# Side-chain swaps in a nanobody against a staphylococcal transcriptional regulator

The starting design is a nanobody that sits against a mostly helical surface of its target, a transcriptional regulator from Staphylococcus.

Target sequence, possibly a single domain: MDSQSIFNHLTAIYRPYTKFFQPVFEEFDVYPAQWLVLKDIAQNAPTTLVQISKRRAIEKPTTRKILKVLSDKSLLTIELGEDKREKLLSFSEKGQQLYGAINTRICDVQDKIIENTGLSDDELNYAIQVIQKIHEQIINMEE

Starting nanobody: QVQLVESGGGLVQPGRSLRLSCAASGYLNSNYELAWYRQAPGKQRELVASIITSPLINYADSVKGRFTISRDNGKNTVYLQMNSLKPEDTAVYYCNVIDKDYWGQGTQVTVSS

The two are predicted to dock like this:
């Protein structure tokens, strides 16, 4: 088994995989960049524009435009922080419901892909451990 | 096939605490919304709490401030920490994957003086 084969398969999966989500994004009138911001808020709320910009590697002006669109759709709540210097972003009730609906559809796509492979639970768990170990090694080498 | 197994129920006095656990056997997508429901005798099953992520949690009004839901995707487990228990919390507690027909067998919680 050569090392190149593992990485060739990992890179080859990404584009076909993400293509399955295009109909979901169209149904909910959400663009991929907006979804990335919604996911960041889902993981990190309460959060700020600056923090989202850094974590997602999206420039501040672009992040601001995305957040304005999401806010105009009533998907966000904005509160002032303890010292009133920063705006803290979280989901509104509508935002939580929208995120949950999209998230469920994404989970359903992922499960359908996996089910159609016929892989056992043990095979899947082993594959996850392998990918996690490689991921951890790469992260450790950055430092 | 996913199977959910609840544990941690029991008989406790009012004001005490219990921690429920629900472990999934088999593969479970870690992004699904997980929930605790409860059903008292003669009543309909009601949502107690649900979680997608740590910031995205819902609670029934009757338990807000007293119960805390959490999940550990590394152990494929969801928890319900139940504090300041009241007799009206007496029920069979079930874990569930929201929008899916994945239910556990339930665990009995009885709060009695």
């Amino acid at each position: 088994m050569d090392s190149q084969s593992i990485f060739n398969h990992l890179t080859a999966i990404y584009r076909p995989y993400t293509k399955f989500f295009q109909p979901v994004f169209e149904e909910f009138d959400v663009y991929p960049a907006q979804w990335l911001v919604l996911k960041d808020i889902a993981q990190n709320a309460p959060t700020t524009l600056v923090q989202i910009s850094k974590r997602r590697a999206i420039e501040k002006p672009t992040t601001r435009k995305i957040l304005k669109v999401l806010s105009d759709k009533s998907l966000l709540t904005i509160e002032l922080g303890e010292d009133k210097r920063e705006k803290l972003l979280s989901f509104s009730e509508k935002g939580q419901q929208l995120y949950g609906a999209i998230n469920t559809r994404i989970c359903d796509v992922q499960d359908k892909i996996i089910e159609n492979t016929g892989l056992s639970d043990d095979e899947l768990n082993y594959a996850i451990q392998v990918i996690q170990k490689i991921h951890e090694q790469i992260i450790n080498m950055e430092e | 096939q996913v199977q959910l197994v609840e544990s941690g129920g029991g008989l406790v006095q009012p004001g005490r605490s219990l921690r429920l656990s629900c472990a999934a056997s088999g593969y479970l997508n870690s992004n699904y919304e997980l929930a605790w429901y409860r059903q008292a005798p003669g009543k309909q099953r009601e949502l107690v709490a649900s979680i997608i992520t740590s910031p995205l949690i819902n609670y029934a009004d009757s338990v807000k401030g007293r119960f805390t839901i959490s999940r550990d995707n590394g152990k494929n487990t969801v928890y319900l920490q139940m504090n300041s228990l009241k007799p009206e919390d007496t029920a069979v507690y079930y874990c569930n994957v929201i929008d899916k027909d994945y239910w556990g067998q339930g665990t009995q919680v009885t709060v009695s003086s």

Numbering runs sequentially along each chain, without an antibody scheme. All structures and binding effects here are computed rather than measured, and may be mistaken.

All three binding loops take part. In CDR1, Y27, N29, N31 and Y32 hydrogen-bond to a target stretch that includes the acidic D108, D111 and D121. In CDR2, I52, P55 and L56 rest on a patch around target A42 and Y99. In CDR3, K100 forms a salt bridge with target D108.

## L56H

Problem: What happens when histidine replaces this CDR2 leucine?

Solution: L56H is predicted to diminish binding. Leucine lies against target A42, F91, Q96 and Y99. Histidine keeps both aromatic neighbours and hydrogen-bonds to the Q96 backbone, but loses A42. A polar ring may suit this partly hydrophobic patch less well. The starting design stays.

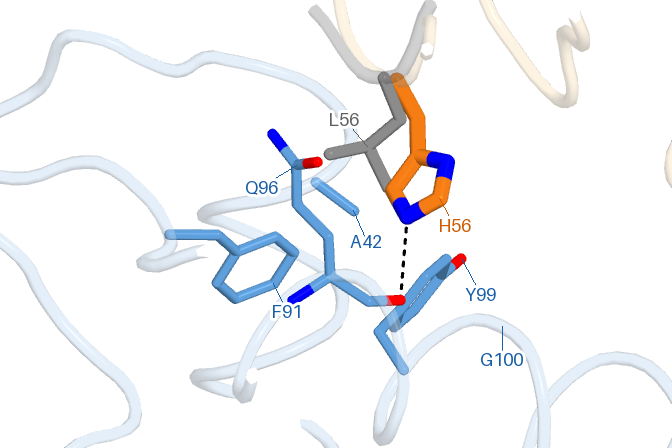
L56H beside target A42, F91, Q96 and Y99, with the old side chain gray, the new one orange and target residues blue. Each close-up shows one of several predicted models, with close polar atoms joined by dashes; the text goes by what most predictions agree on, which may be fewer bonds.

## I52F/P55M/K100N

Problem: How do two larger CDR2 side chains fare alongside a neutralized CDR3 lysine?

Solution: This variant is predicted to diminish binding sharply. The original residues meet target Y99, the A42 region and D108, respectively. The variant cannot be placed reliably, so its contacts are unknown and no single swap can be blamed.

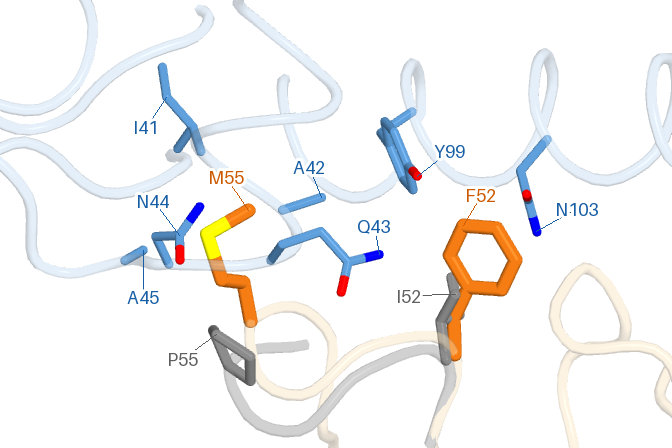
P55M and I52F laid onto the earlier design's pose, near target A42, Q43, A45 and Y99.

## I98R

Problem: Does trading a CDR3 isoleucine for arginine matter?

Solution: I98R is predicted to boost binding and is carried forward. Neither residue touches the target consistently, so contacts do not explain the gain. Longer-range attraction to the target's acidic residues is one possibility.

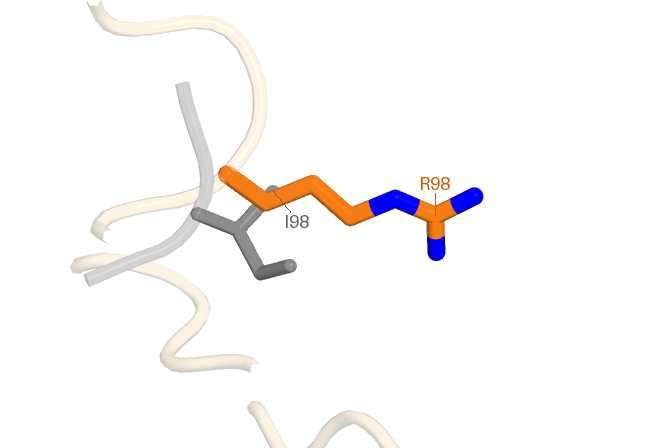
I98R, with no target residue close enough to be drawn.

## Y32V/I52L/L56V

Problem: What follows from aliphatic swaps across CDR1 and CDR2?

Solution: Together they are predicted to diminish binding relative to the best design so far. Binder Y32 hydrogen-bonds to target D108 and D111, whereas valine only grazes target C107. Binder L52 keeps target Y99, V56 loses it, and the K100 salt bridge disappears. Lost polar contacts could be responsible, though the swaps are not separated.

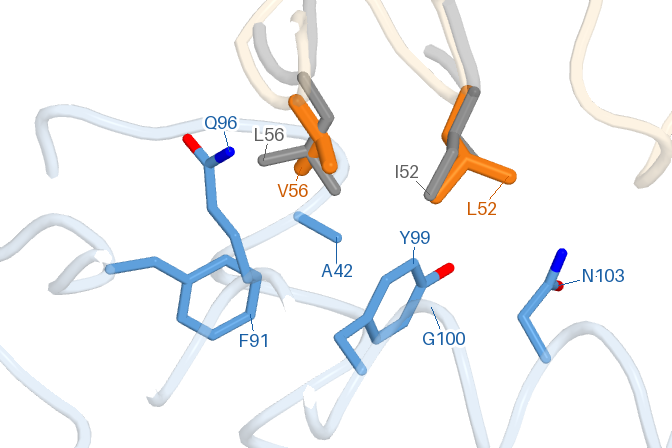
L56V and I52L among target A42, F91, Q96 and Y99.

## N29F

Problem: How does phenylalanine compare with this CDR1 asparagine?

Solution: The prediction is that N29F diminishes binding. Asparagine rests against target C107 and D111 and hydrogen-bonds to Q110 and D111. Phenylalanine's ring cannot supply those bonds and finds no lasting contact, suggesting that this spot rewards polar groups over bulk.

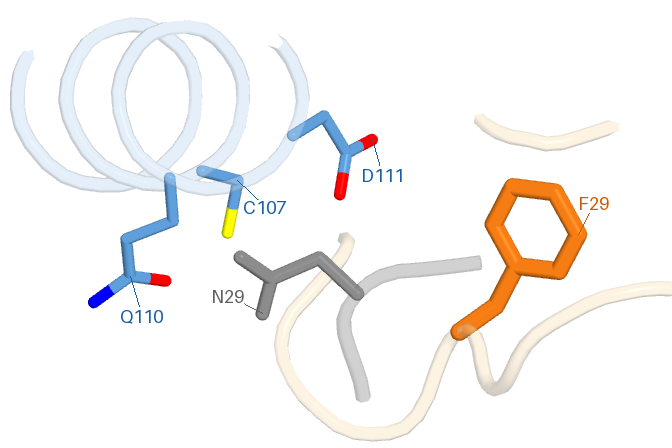
N29F beside target C107, Q110 and D111.

## Y32R

Problem: What does arginine do in place of this CDR1 tyrosine?

Solution: Y32R is predicted to boost binding and joins I98R in the best design so far. Tyrosine's hydrogen bonds to target D108 and D111 become salt bridges, and arginine also hydrogen-bonds to the target C107 backbone. Its long, positive side chain seems well matched to two carboxylates about a helical turn apart. Binder D99 also gains a hydrogen bond to target T104.

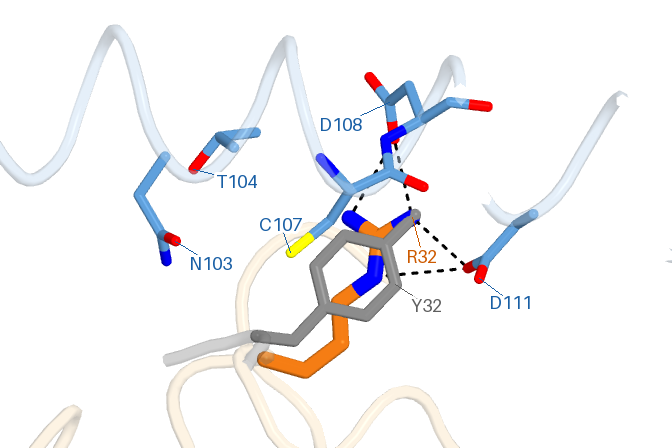
Y32R with target T104, C107, D108 and D111.

## G26S

Problem: Suppose this CDR1 glycine acquires a small side chain: what changes?

Solution: Predicted binding stays about the same, so glycine remains. Both residues merely brush target D121, and serine's hydroxyl apparently adds little.

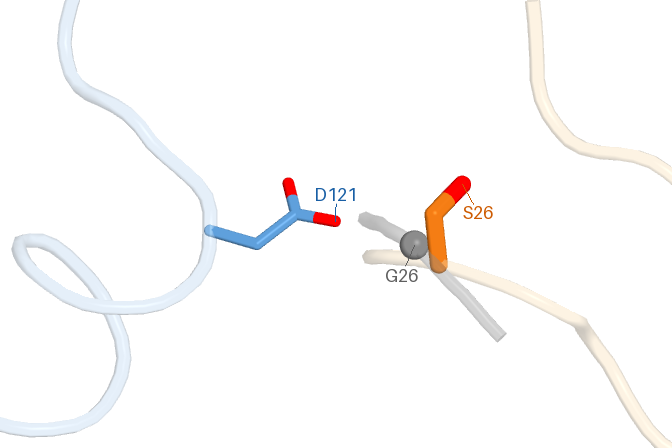
G26S near target D121.

## R32E

Problem: What is the effect of reversing the charge at this CDR1 position?

Solution: R32E is predicted to diminish binding greatly. Glutamate still lies against target C107, but both salt bridges vanish and its negative charge sits near target D111, probably causing repulsion. Binder D99 also loses target T104. Arginine stays.

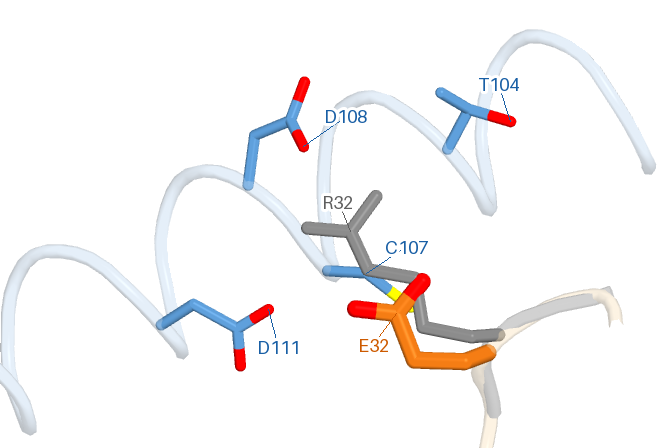
R32E beside target T104, C107, D108 and D111.

## G26D/L56A/K100P

Problem: How does a variant with one swap in each loop behave?

Solution: A steep drop in binding is predicted, and no dependable placement emerges. Alanine has less surface than leucine to offer target F91 and Y99, proline cannot replace lysine's salt bridge to target D108, and aspartate could bring like charge near target D121. Any of these might contribute.

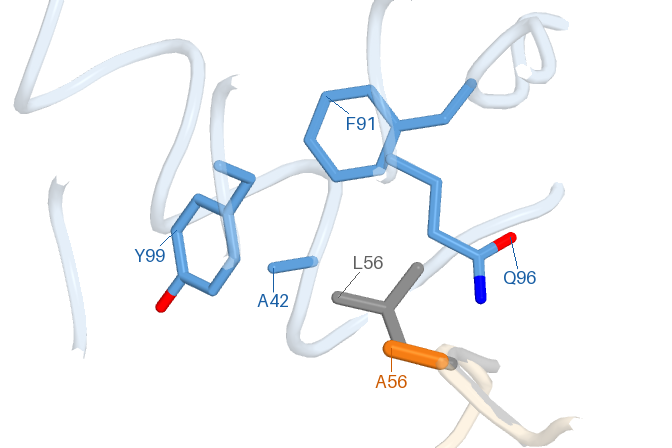
L56A laid onto the earlier design's pose, with target A42, F91, Q96 and Y99.

## N58D

Problem: What comes of turning this CDR2 amide into an acid?

Solution: N58D leaves predicted binding essentially unchanged and is not kept. Asparagine hydrogen-bonds to target Q96, while aspartate has no persistent partner, so that bond appears to contribute little.

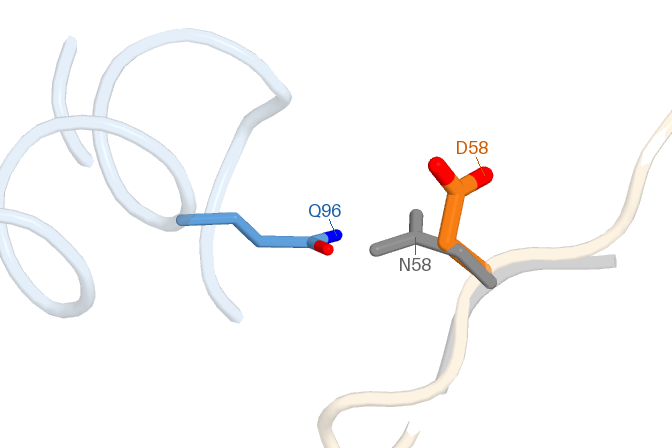
N58D near target Q96.

## Y27Q/R32S/I57T

Problem: Where do three neutral, polar replacements in CDR1 and CDR2 lead?

Solution: They are predicted to diminish binding. Binder Q27 keeps target L124 but lacks tyrosine's hydrogen bond to target D111. Binder S32 only skims target C107, giving up both salt bridges, while position 57 hardly meets target Q96 before or after. The CDR1 losses are plausible causes, but their shares are unknown.

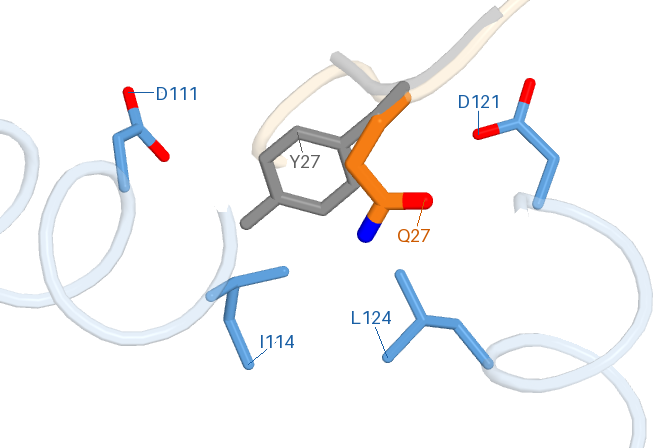
Y27Q among target D111, I114, D121 and L124.

## N29S

Problem: How does a shorter polar residue serve at this CDR1 position?

Solution: N29S is predicted to diminish binding. Serine keeps the contact with target C107 and a hydrogen bond to Q110, but now bonds to D111 through its own backbone. Asparagine's longer amide may bridge the two partners better.

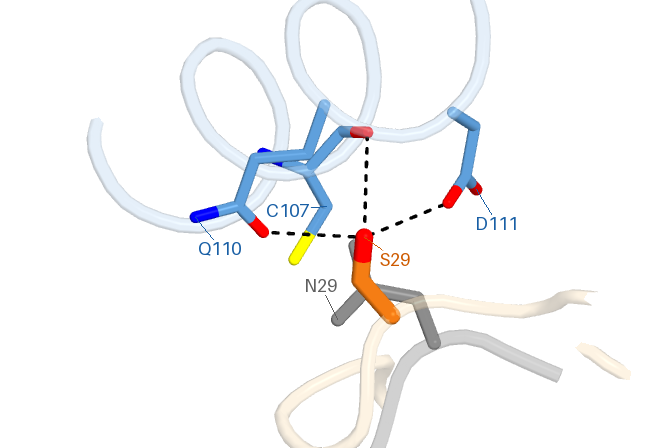
N29S with target C107, Q110 and D111.

## R32I

Problem: What if the CDR1 arginine becomes branched and hydrophobic?

Solution: Binding is predicted to diminish markedly. Isoleucine only grazes target C107 and D111, with none of arginine's salt bridges or hydrogen bonding. Binder T53 also loses its packing against target A42, and binder D99 loses target T104. Hydrophobic surface seems a poor substitute for reach and charge.

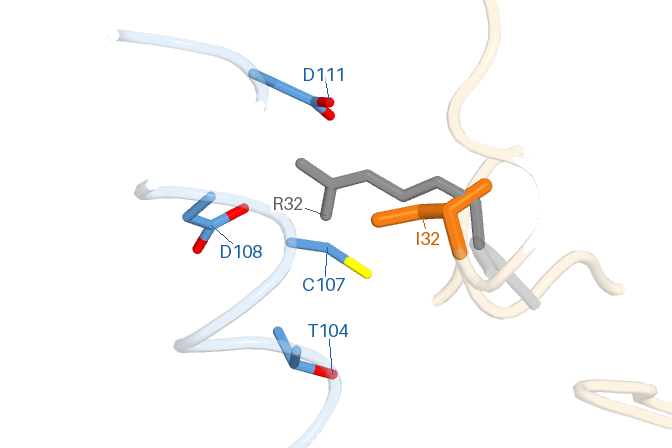
R32I beside target T104, C107, D108 and D111.

## G26S/P55I/L56V

Problem: What results from pairing serine in CDR1 with two branched residues in CDR2?

Solution: The combination is predicted to boost binding, and all three swaps enter the best design so far. Binder I55 keeps proline's neighbours, target A42, Q43 and A45, and V56 keeps leucine's. The backbone of binder I57 gains a hydrogen bond to target Q96, although binder D99 loses target T104.

Binder S26 still just brushes target D121. Since G26S alone is neutral, the gain may come from CDR2 settling more snugly, but neither swap there can be credited individually.

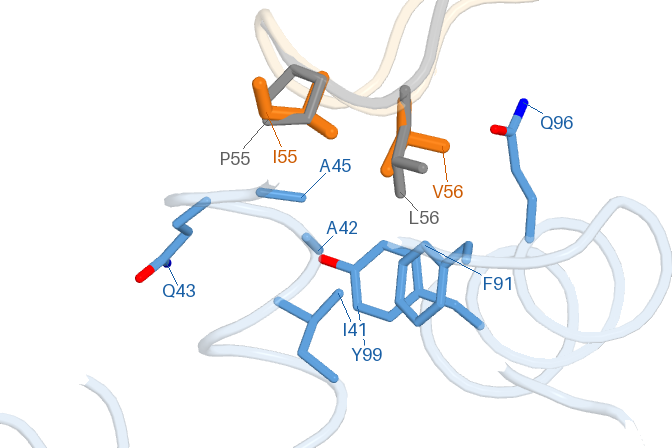
P55I and L56V among target A42, Q43, A45, F91, Q96 and Y99.

## S26L

Problem: What difference does leucine make at the beginning of CDR1?

Solution: S26L is predicted to diminish binding severely, so serine stays. Leucine skims target D121, as serine does, and also N125. Nearby, binder Y27 loses its backbone bond to target D121 and its contact with L124, and binder N29 comes off target C107. The extra bulk may displace the loop, outweighing a new salt bridge from binder K100 to target D111.

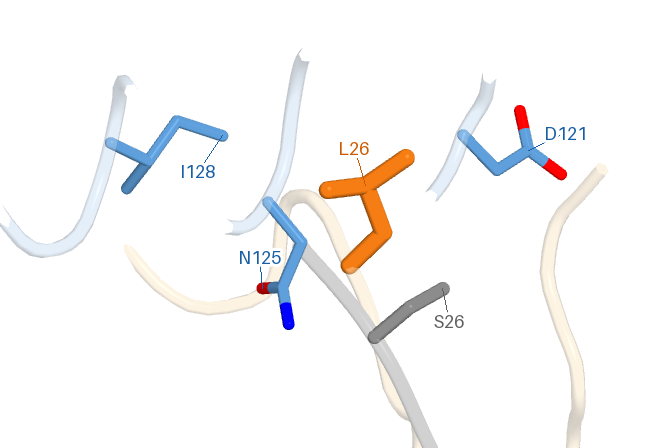
S26L near target D121, N125 and I128, with the old binder laid onto the new pose.

## R32N

Problem: How does a neutral amide compare with the CDR1 arginine?

Solution: R32N is predicted to diminish binding strongly and is set aside. Where arginine pairs with target D108 and D111, asparagine makes only glancing contact with C107 and D111. Polarity without length or positive charge appears insufficient.

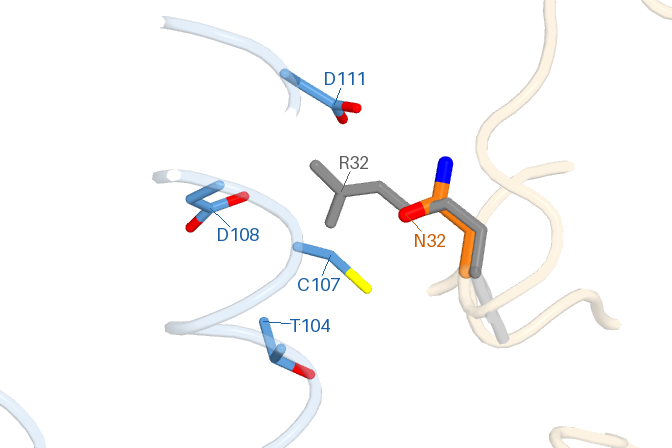
R32N with target T104, C107, D108 and D111.

## What this target wants from a binder

The best design overall carries G26S/Y32R/P55I/L56V/I98R, which together are predicted to boost binding greatly over the start.

Final nanobody: QVQLVESGGGLVQPGRSLRLSCAASSYLNSNRELAWYRQAPGKQRELVASIITSIVINYADSVKGRFTISRDNGKNTVYLQMNSLKPEDTAVYYCNVRDKDYWGQGTQVTVSS

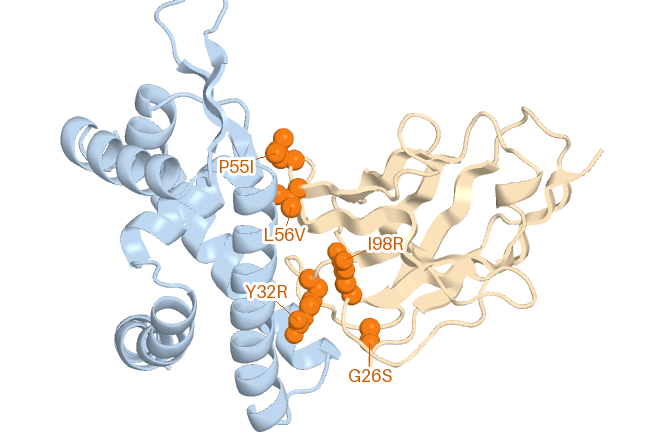
The final complex, with the target pale blue, the binder pale orange and side chains that differ from the start as orange spheres.

The predictions most clearly favor arginine at binder position 32, reaching target D108 and D111. Beside it they prefer asparagine at 29, bonding to target Q110 and D111, and a small residue at 26, which appears to leave binder Y27 seated against target D121 and L124.

In CDR2 they favor aliphatic side chains on the patch around target A42, F91 and Y99, with binder I52, I55 and V56 the best combination tried. They also favor arginine at binder position 98, for reasons the contacts leave open.

In the binder, they argue against acidic, short or hydrophobic replacements at 32, phenylalanine or serine at 29, histidine at 56, and leucine's bulk at 26.